Client: An exposed phenylalanine sits on a strand of this Leptospira HicB-like antitoxin domain protein. How does my antibody Fv engage it?

Target: MKYTVEIVKTNTGFSAHVPDLPGVFTVGDSVKEVETFIQEAIQLHLQGYEEDGLPTPDSKTDVIWIEV

Starting design: VH: QVQLLESGGKLVKPGGSLRLSCAASGFTFSNYDMIWIRQAPGKGLEWISYISEDGSTIIYADSLMGRFTISRDNAKNSLYLQMNSLRTEDTAVYYCARRFVYYTPHIFVIGPASHWGQGTLVTVSS VL: DIVMTQSPLSLPVTPGEPASISCRSSQSLLLFDFYNLLEWYLQKPGQSPQLLIYLASYRRSGVPDRFSGSGSGTDFTLKISRVEAEDAGVYYCMQNLDFPFTFGGGTKVEIK

The predicted pose of the binder on its target:
């Protein structure tokens, strides 16, 4: 299963979250670091969703970039 | 089926002690943080204590003034609340609830208090 | 402590009509610009509280879509688009951003 990850540059580094998995995010000093952390966080979230009776959402979010 | 069942509530006199239990079934208890919430008759909800999944983090509401102790036994799927020096204002229905969370300096997985027990009534009266 | 203020305290509603409940926090509940750590609960008469909404706006599985949560920062709203008889009870908001976790004072929804 693949999930879209949004990575945002912050004042103190980077953060990442998953639009289709609410409540999962990570922070770190680099894009590579947050990519690694978000993979672990996704697995933890999917475990908690199943045991909490929350739906396990399909990956339905697409990301496009629009230049302005 | 996820179940949380509180027990041990009864009538006690001021100054007395009481131990509440919360028996968990239908889920992997050791993966969940646990909380105690109480509700005085006709009043709103008050959070009182929190324990992490492995017991390494324990937090109490200041209103308890050190009189209560939360603990858990993951081998027995049980959560406990030891209540000492009971006062009339401790009269309430006591609920246990579970939360799936995982926090490190870098990772945040935030689940809600998704399941609550049915509650056990503690009455403190002279 | 984060103070949670709900309004109204009592809300009589005609079946089929909308209902709206406000919850305000004394400080922002927004964590890292991503999620507002606010939950909504319904306590039906004689029952324990049950989770409706988490992270301010996400419905728990099995909660009807007539319930919706919105807001960010310090101002939050729970809406019921068409109130039904089984929606009667006391609604509570709760923040879990910082200890002590705190609840709003509750809003009693009564069906007329």
């Amino acid at each position: 299963m693949k999930y879209t990850v949004e990575i945002v540059k912050t004042n103190t580094g980077f953060s990442a979250h998953v639009p289709d998995l609410p409540g999962v995010f990570t922070v770190g000093d680099s894009v590579k670091e947050v990519e690694t952390f978000i993979q672990e966080a996704i697995q933890l979230h999917l475990q908690g969703y199943e045991e909490d009776g929350l739906p396990t959402p399909d990956s339905k979010t697409d990301v496009i970039w629009i230049e302005v | 089926q996820v179940q949380l069942l509180e027990s041990g509530g009864k009538l006690v006199k001021p100054g007395g002690s009481l131990r509440l239990s919360c028996a968990a079934s239908g889920f992997t208890f050791s993966n969940y943080d646990m909380i105690w919430i109480r509700q005085a008759p006709g009043k709103g909800l008050e959070w009182i204590s929190y324990i992490s999944e492995d017991g390494s983090t324990i937090i109490y509401a200041d209103s308890l003034m050190g009189r209560f102790t939360i603990s858990r036994d993951n081998a027995k799927n049980s959560l406990y609340l030891q209540m000492n020096s009971l006062r009339t204002e401790d009269t309430a229905v006591y609920y246990c609830a579970r939360r799936f969370v995982y926090y490190t300096p870098h990772i945040f997985v935030i689940g809600p208090a998704s399941h609550w027990g049915q509650g056990t009534l503690v009455t403190v009266s002279s | 402590d984060i103070v949670m203020t709900q309004s109204p305290l009592s809300l009589p509603v005609t079946p089929g009509e909308p209902a709206s409940i406000s919850c305000r926090s004394s400080q922002s509940l927004l964590l890292f610009d991503f999620y507002n750590l606010l939950e909504w609960y319904l306590q039906k008469p004689g029952q324990s509280p049950q989770l409706l909404i988490y992270l301010a706006s996400y419905r728990r599985s099995g909660v009807p879509d007539r319930f919706s949560g919105s807001g960010s920062g310090t101002d939050f709203t729970l809406k019921i688009s068409r109130v039904e008889a089984e929606d009667a009870g006391v609604y509570y908001c709760m923040q879990n951003l910082d200890f002590p976790f705190t609840f709003g004072g509750g809003t009693k929804v009564e069906i007329k």

Consultant: All structures and binding effects here are predictions, not measurements. Numbering is sequential along each chain, and residues without a chain label are the target's.

That phenylalanine, F25, lies between light-chain CDR1 and heavy-chain CDR3. The latter pairs backbone to backbone with G23, F25 and V27, and leans against the helix running from F37 to D52.

Client: Take heavy-chain S114→D + light-chain F34→L. The serine hydrogen-bonds to D52; the phenylalanine touches S15, H17 and F25.

Consultant: Predicted affinity rises, and this mutant becomes the parent. Leucine keeps H17 and F25, aspartate sits near the like-charged D52, and hydrogen bonds to E51 rearrange. These contacts don't explain the gain.

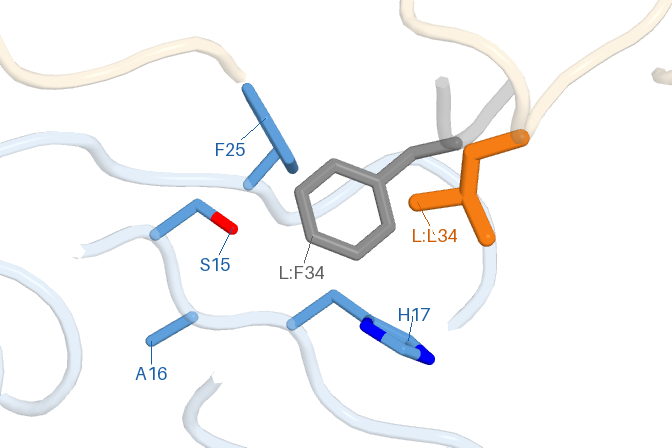
Light-chain F34→L near H17 and F25, with the old side chain gray, the new orange and target residues blue. In every panel, a dashed line is a polar contact in that particular model; the description keeps to bonds found in a majority of the models.

Client: What about heavy-chain F108→R + light-chain L55→D + Y58→S? The phenylalanine rests against F25, the other two against P22.

Consultant: Computed binding goes down sharply, with no reliable placement. Charged and polar groups probably suit these nonpolar surfaces poorly.

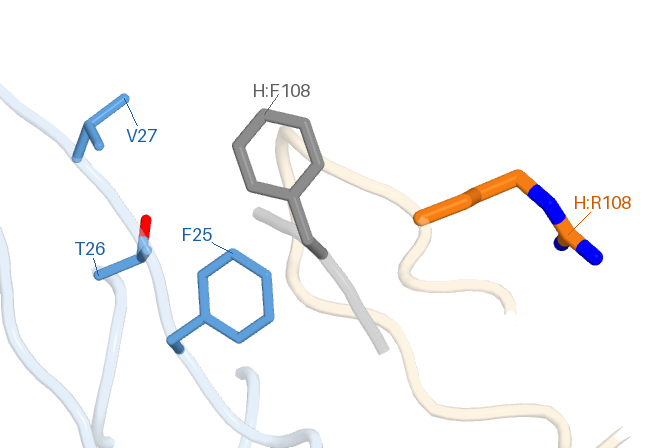
Heavy-chain F108→R beside F25, T26 and V27.

Client: And heavy-chain D114→S + light-chain L34→G + Y35→F? Aspartate neighbors D52, leucine touches H17 and F25, and tyrosine covers P22 and G23, hydrogen-bonding to the backbone.

Consultant: This is predicted to be very damaging, and the arrangement is uncertain. Glycine may remove packing and loosen the loop, though its effect isn't isolated.

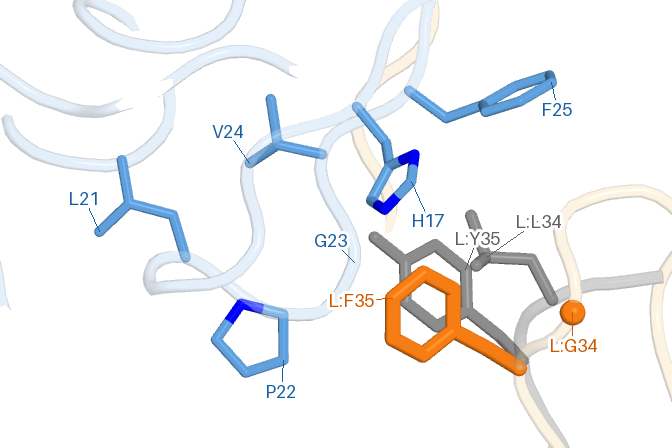
Light-chain Y35→F + L34→G overlaid on the parent's pose, near H17, G23 and F25.

Client: Consider heavy-chain F27→L + Y32→F + I107→L. Phenylalanine contacts E51, tyrosine grazes G48 and E51, and isoleucine nestles among F37, E40 and A41.

Consultant: The mutant is far inferior by the score and lacks a dependable pose. Leucine's different branching might fit the helix poorly.

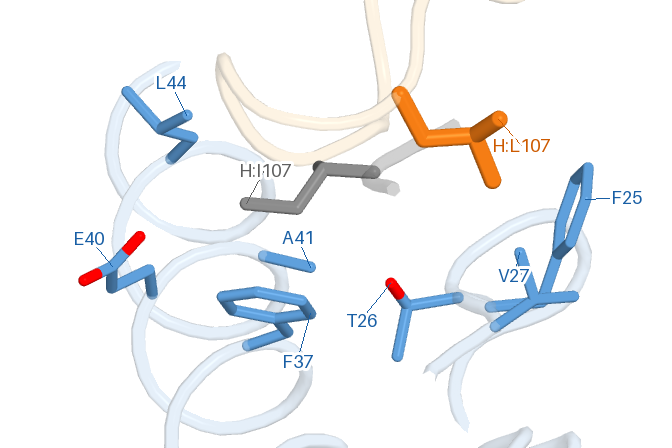
Heavy-chain I107→L near T26, F37, E40 and A41.

Client: What does light-chain L31→Y do? That CDR1 leucine has no consistent contact in the parent.

Consultant: It is predicted to be helpful and is carried forward. Tyrosine reaches F25, while heavy-chain I107 picks up T26 and heavy-chain I110 picks up F25. The larger ring likely completes the enclosure around F25.

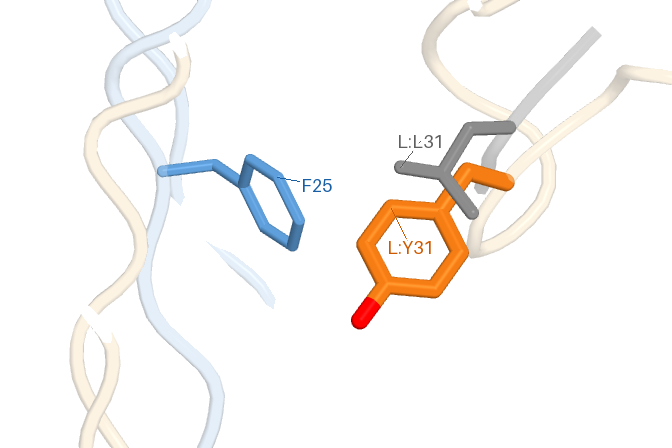
Light-chain L31→Y beside F25.

Client: How about heavy-chain N31→A + Y102→I + light-chain Y35→R? Asparagine hydrogen-bonds to E51, the heavy-chain tyrosine touches L44, and the light-chain tyrosine spans P22, G23 and F25.

Consultant: Predicted affinity falls steeply. Alanine only brushes E51, and isoleucine keeps L44. Arginine meets H17, F25 and the P22 backbone but leaves G23. Losing the ring there, or the E51 bond, may be responsible.

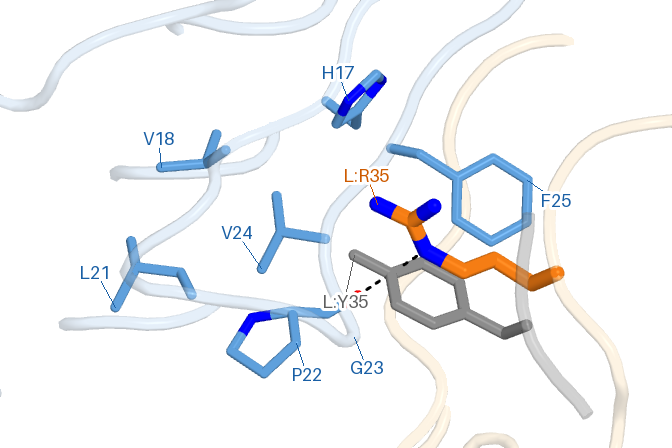
Light-chain Y35→R near H17, P22, G23 and F25.

Client: And heavy-chain I110→T + light-chain L55→M? Isoleucine touches F25 and pairs with the G23 backbone; leucine meets P22.

Consultant: The pair is predicted to be very harmful, leaving no trustworthy pose. Threonine may be too polar beside F25, or methionine too flexible against P22.

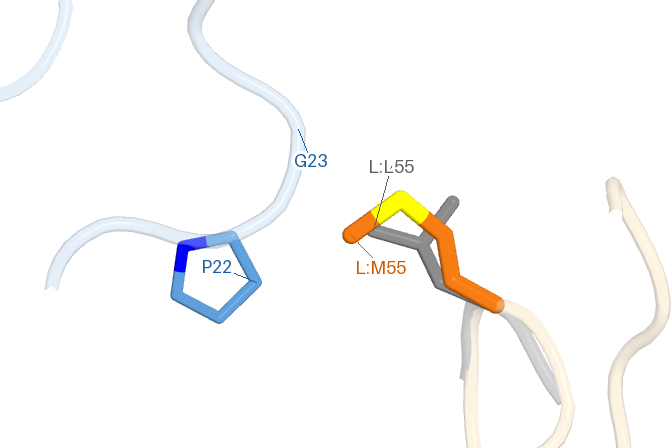
Light-chain L55→M overlaid on the parent's pose, near P22 and G23.

Client: Take heavy-chain Y102→E + I107→G. Tyrosine lies against L44, isoleucine against T26, F37, E40 and A41.

Consultant: Computed binding goes far down, and the placement is unresolved. Both substitutions plausibly strip nonpolar cover from the helix.

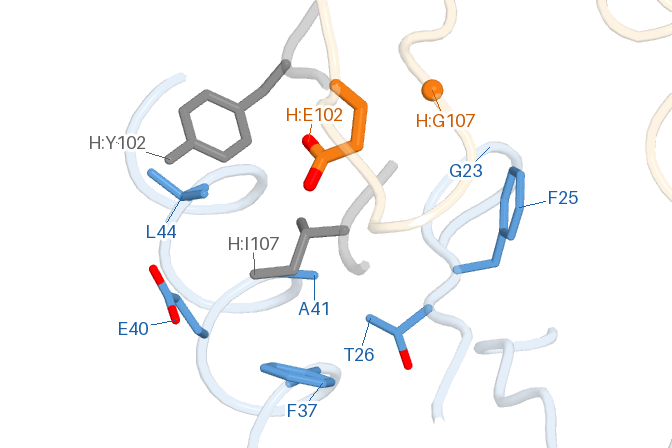
Heavy-chain I107→G + Y102→E overlaid on the parent's pose, near F37, A41 and L44.

Client: What of heavy-chain T28→S + light-chain Y31→L + L34→G? Threonine hydrogen-bonds to E51, both light-chain residues touch F25, and leucine also meets H17.

Consultant: By the score it is much inferior, with no settled geometry. Thinning the packing around F25 is a likely cause.

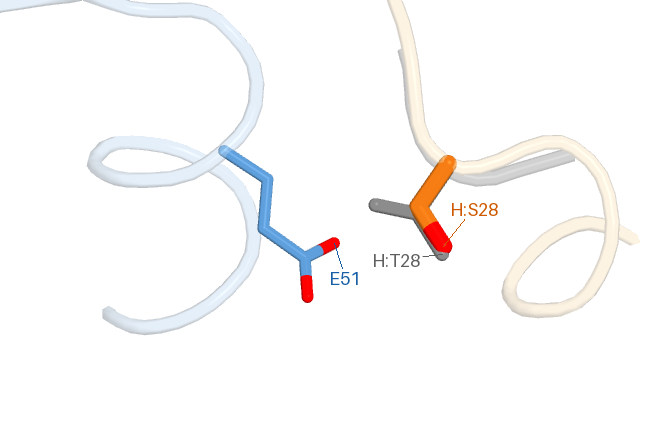
Heavy-chain T28→S overlaid on the parent's pose, beside E51.

Client: And light-chain Y31→F + Y35→L? Both tyrosines contact F25; the second also covers P22 and hydrogen-bonds to the G23 backbone.

Consultant: Predicted affinity falls a long way. Both replacements keep F25, but leucine gives up P22 and G23, and heavy-chain CDR3 loses some packing. Touching F25 is apparently not enough.

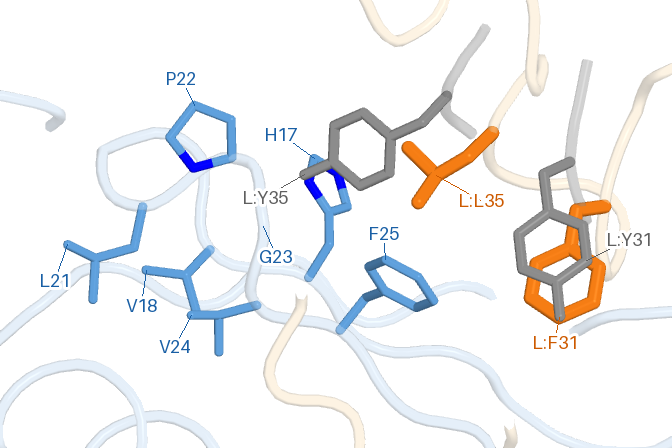
Light-chain Y35→L + Y31→F around P22, G23 and F25.

Client: Consider heavy-chain Y32→F + light-chain Y35→V + L55→G. The first tyrosine skims G48 and D52, the second spans P22, G23 and F25, and leucine touches P22.

Consultant: Together they are predicted to be severely damaging. No clear pose emerges, but the smaller side chains probably leave P22 uncovered.

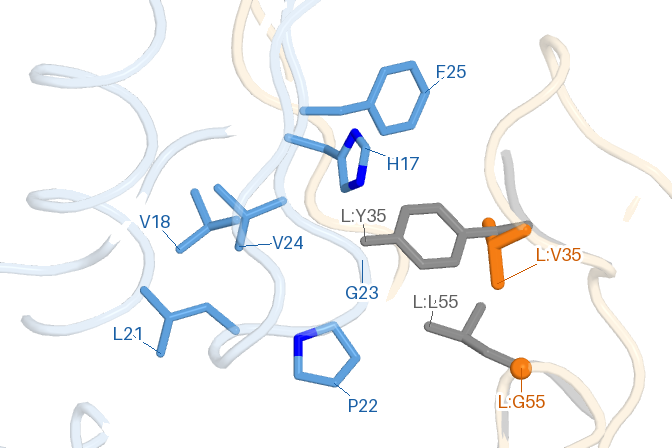
Light-chain Y35→V + L55→G overlaid on the parent's pose, near P22, G23 and F25.

Client: How about heavy-chain T28→I + light-chain L55→I + Y58→G? Threonine bonds to E51, and the two CDR2 residues flank P22.

Consultant: Computed binding goes down markedly. The isoleucines touch E51 and P22 respectively, while glycine makes no lasting contact. New hydrogen bonds elsewhere seemingly cannot offset the lost ring and threonine bond.

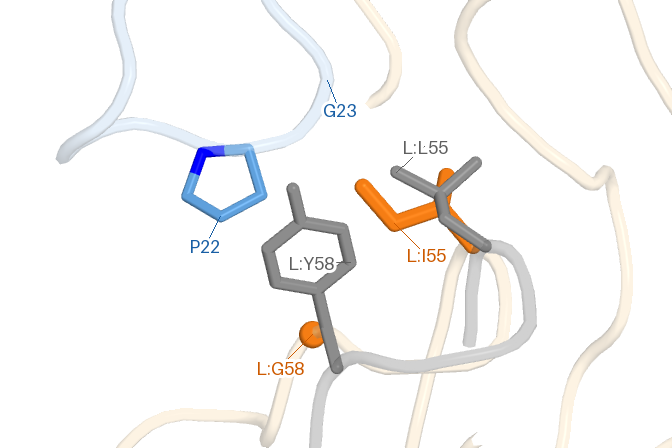
Light-chain L55→I + Y58→G beside P22 and G23.

Client: What about heavy-chain N31→R + E53→D + A113→M? Asparagine bonds to E51; the others make no persistent contact.

Consultant: This mutant is superior by the score and becomes the parent. Arginine forms a salt bridge with E51 and hydrogen-bonds to Q47 and the L44 backbone. Its reach and charge plausibly help, though the other two, still without steady contacts, could contribute indirectly.

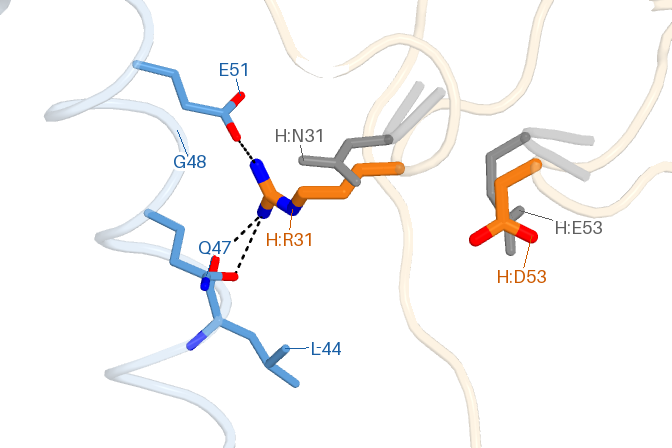
Heavy-chain N31→R + E53→D, shown with L44, Q47 and E51.

Client: Take heavy-chain T28→S + V109→I + I110→V. Threonine bonds to E51, valine touches A41 and H45, and isoleucine meets F25 and G23.

Consultant: These are predicted to be tolerated, with little change, so the parent stays. Serine scarcely reaches E51, isoleucine trades A41 for V24, and valine loses F25 but keeps the G23 backbone bond. Preserving backbone pairing and nonpolar character may suffice.

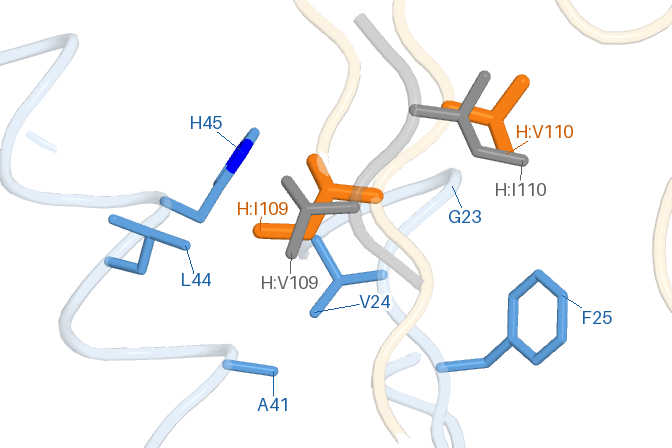
Heavy-chain V109→I + I110→V near V24, F25 and H45.

Client: And heavy-chain F27→L + light-chain Y35→F? Phenylalanine grazes E51; tyrosine covers P22, G23 and F25 and bonds to the G23 backbone.

Consultant: The pair is predicted to be harmless but no better, and isn't kept. Leucine has no stable contact. The new phenylalanine retains the packing without the hydrogen bond, suggesting that the ring matters more than its hydroxyl. The earlier losses involving either substitution therefore probably arise from the accompanying changes.

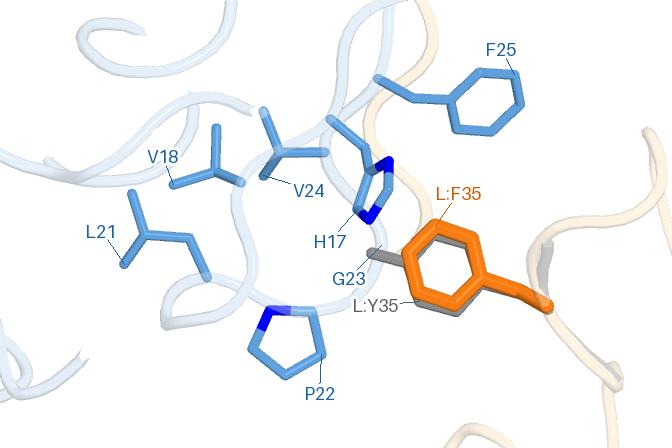
Light-chain Y35→F against P22, G23 and F25.

Client: Which design comes out best?

Consultant: The one carrying heavy-chain N31→R + E53→D + A113→M + S114→D and light-chain L31→Y + F34→L. It is far superior to the start by the score, with a confidently modelled interface.

Final design: VH: QVQLLESGGKLVKPGGSLRLSCAASGFTFSRYDMIWIRQAPGKGLEWISYISDDGSTIIYADSLMGRFTISRDNAKNSLYLQMNSLRTEDTAVYYCARRFVYYTPHIFVIGPMDHWGQGTLVTVSS VL: DIVMTQSPLSLPVTPGEPASISCRSSQSLLYFDLYNLLEWYLQKPGQSPQLLIYLASYRRSGVPDRFSGSGSGTDFTLKISRVEAEDAGVYYCMQNLDFPFTFGGGTKVEIK

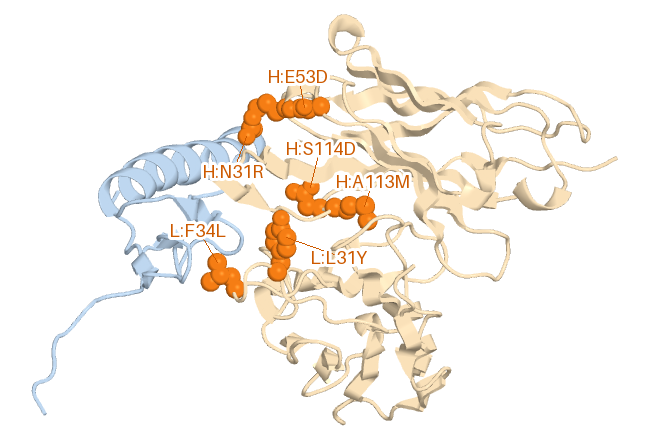
The final complex, with the target pale blue, the binder pale orange and changed side chains as orange spheres.

Client: So what does this target want?

Consultant: The predictions favor a heavy-chain CDR3 paired with the backbone from G23 to V27, with heavy-chain Y102, I107 and F108 supplying nonpolar packing and aliphatic residues at heavy-chain 109 and 110. Around F25, they favor light-chain Y31, F32 and L34. Over P22, they favor an aromatic ring at light-chain 35, alongside light-chain L55 and Y58. Near E51, a long, positive side chain at heavy-chain 31 appears suitable.

They disfavor glycine or charge at the packing positions, and nonaromatic replacements at light-chain 35. Only the gain from light-chain Y31 is isolated; the other preferences are inferred from contacts and combined substitutions.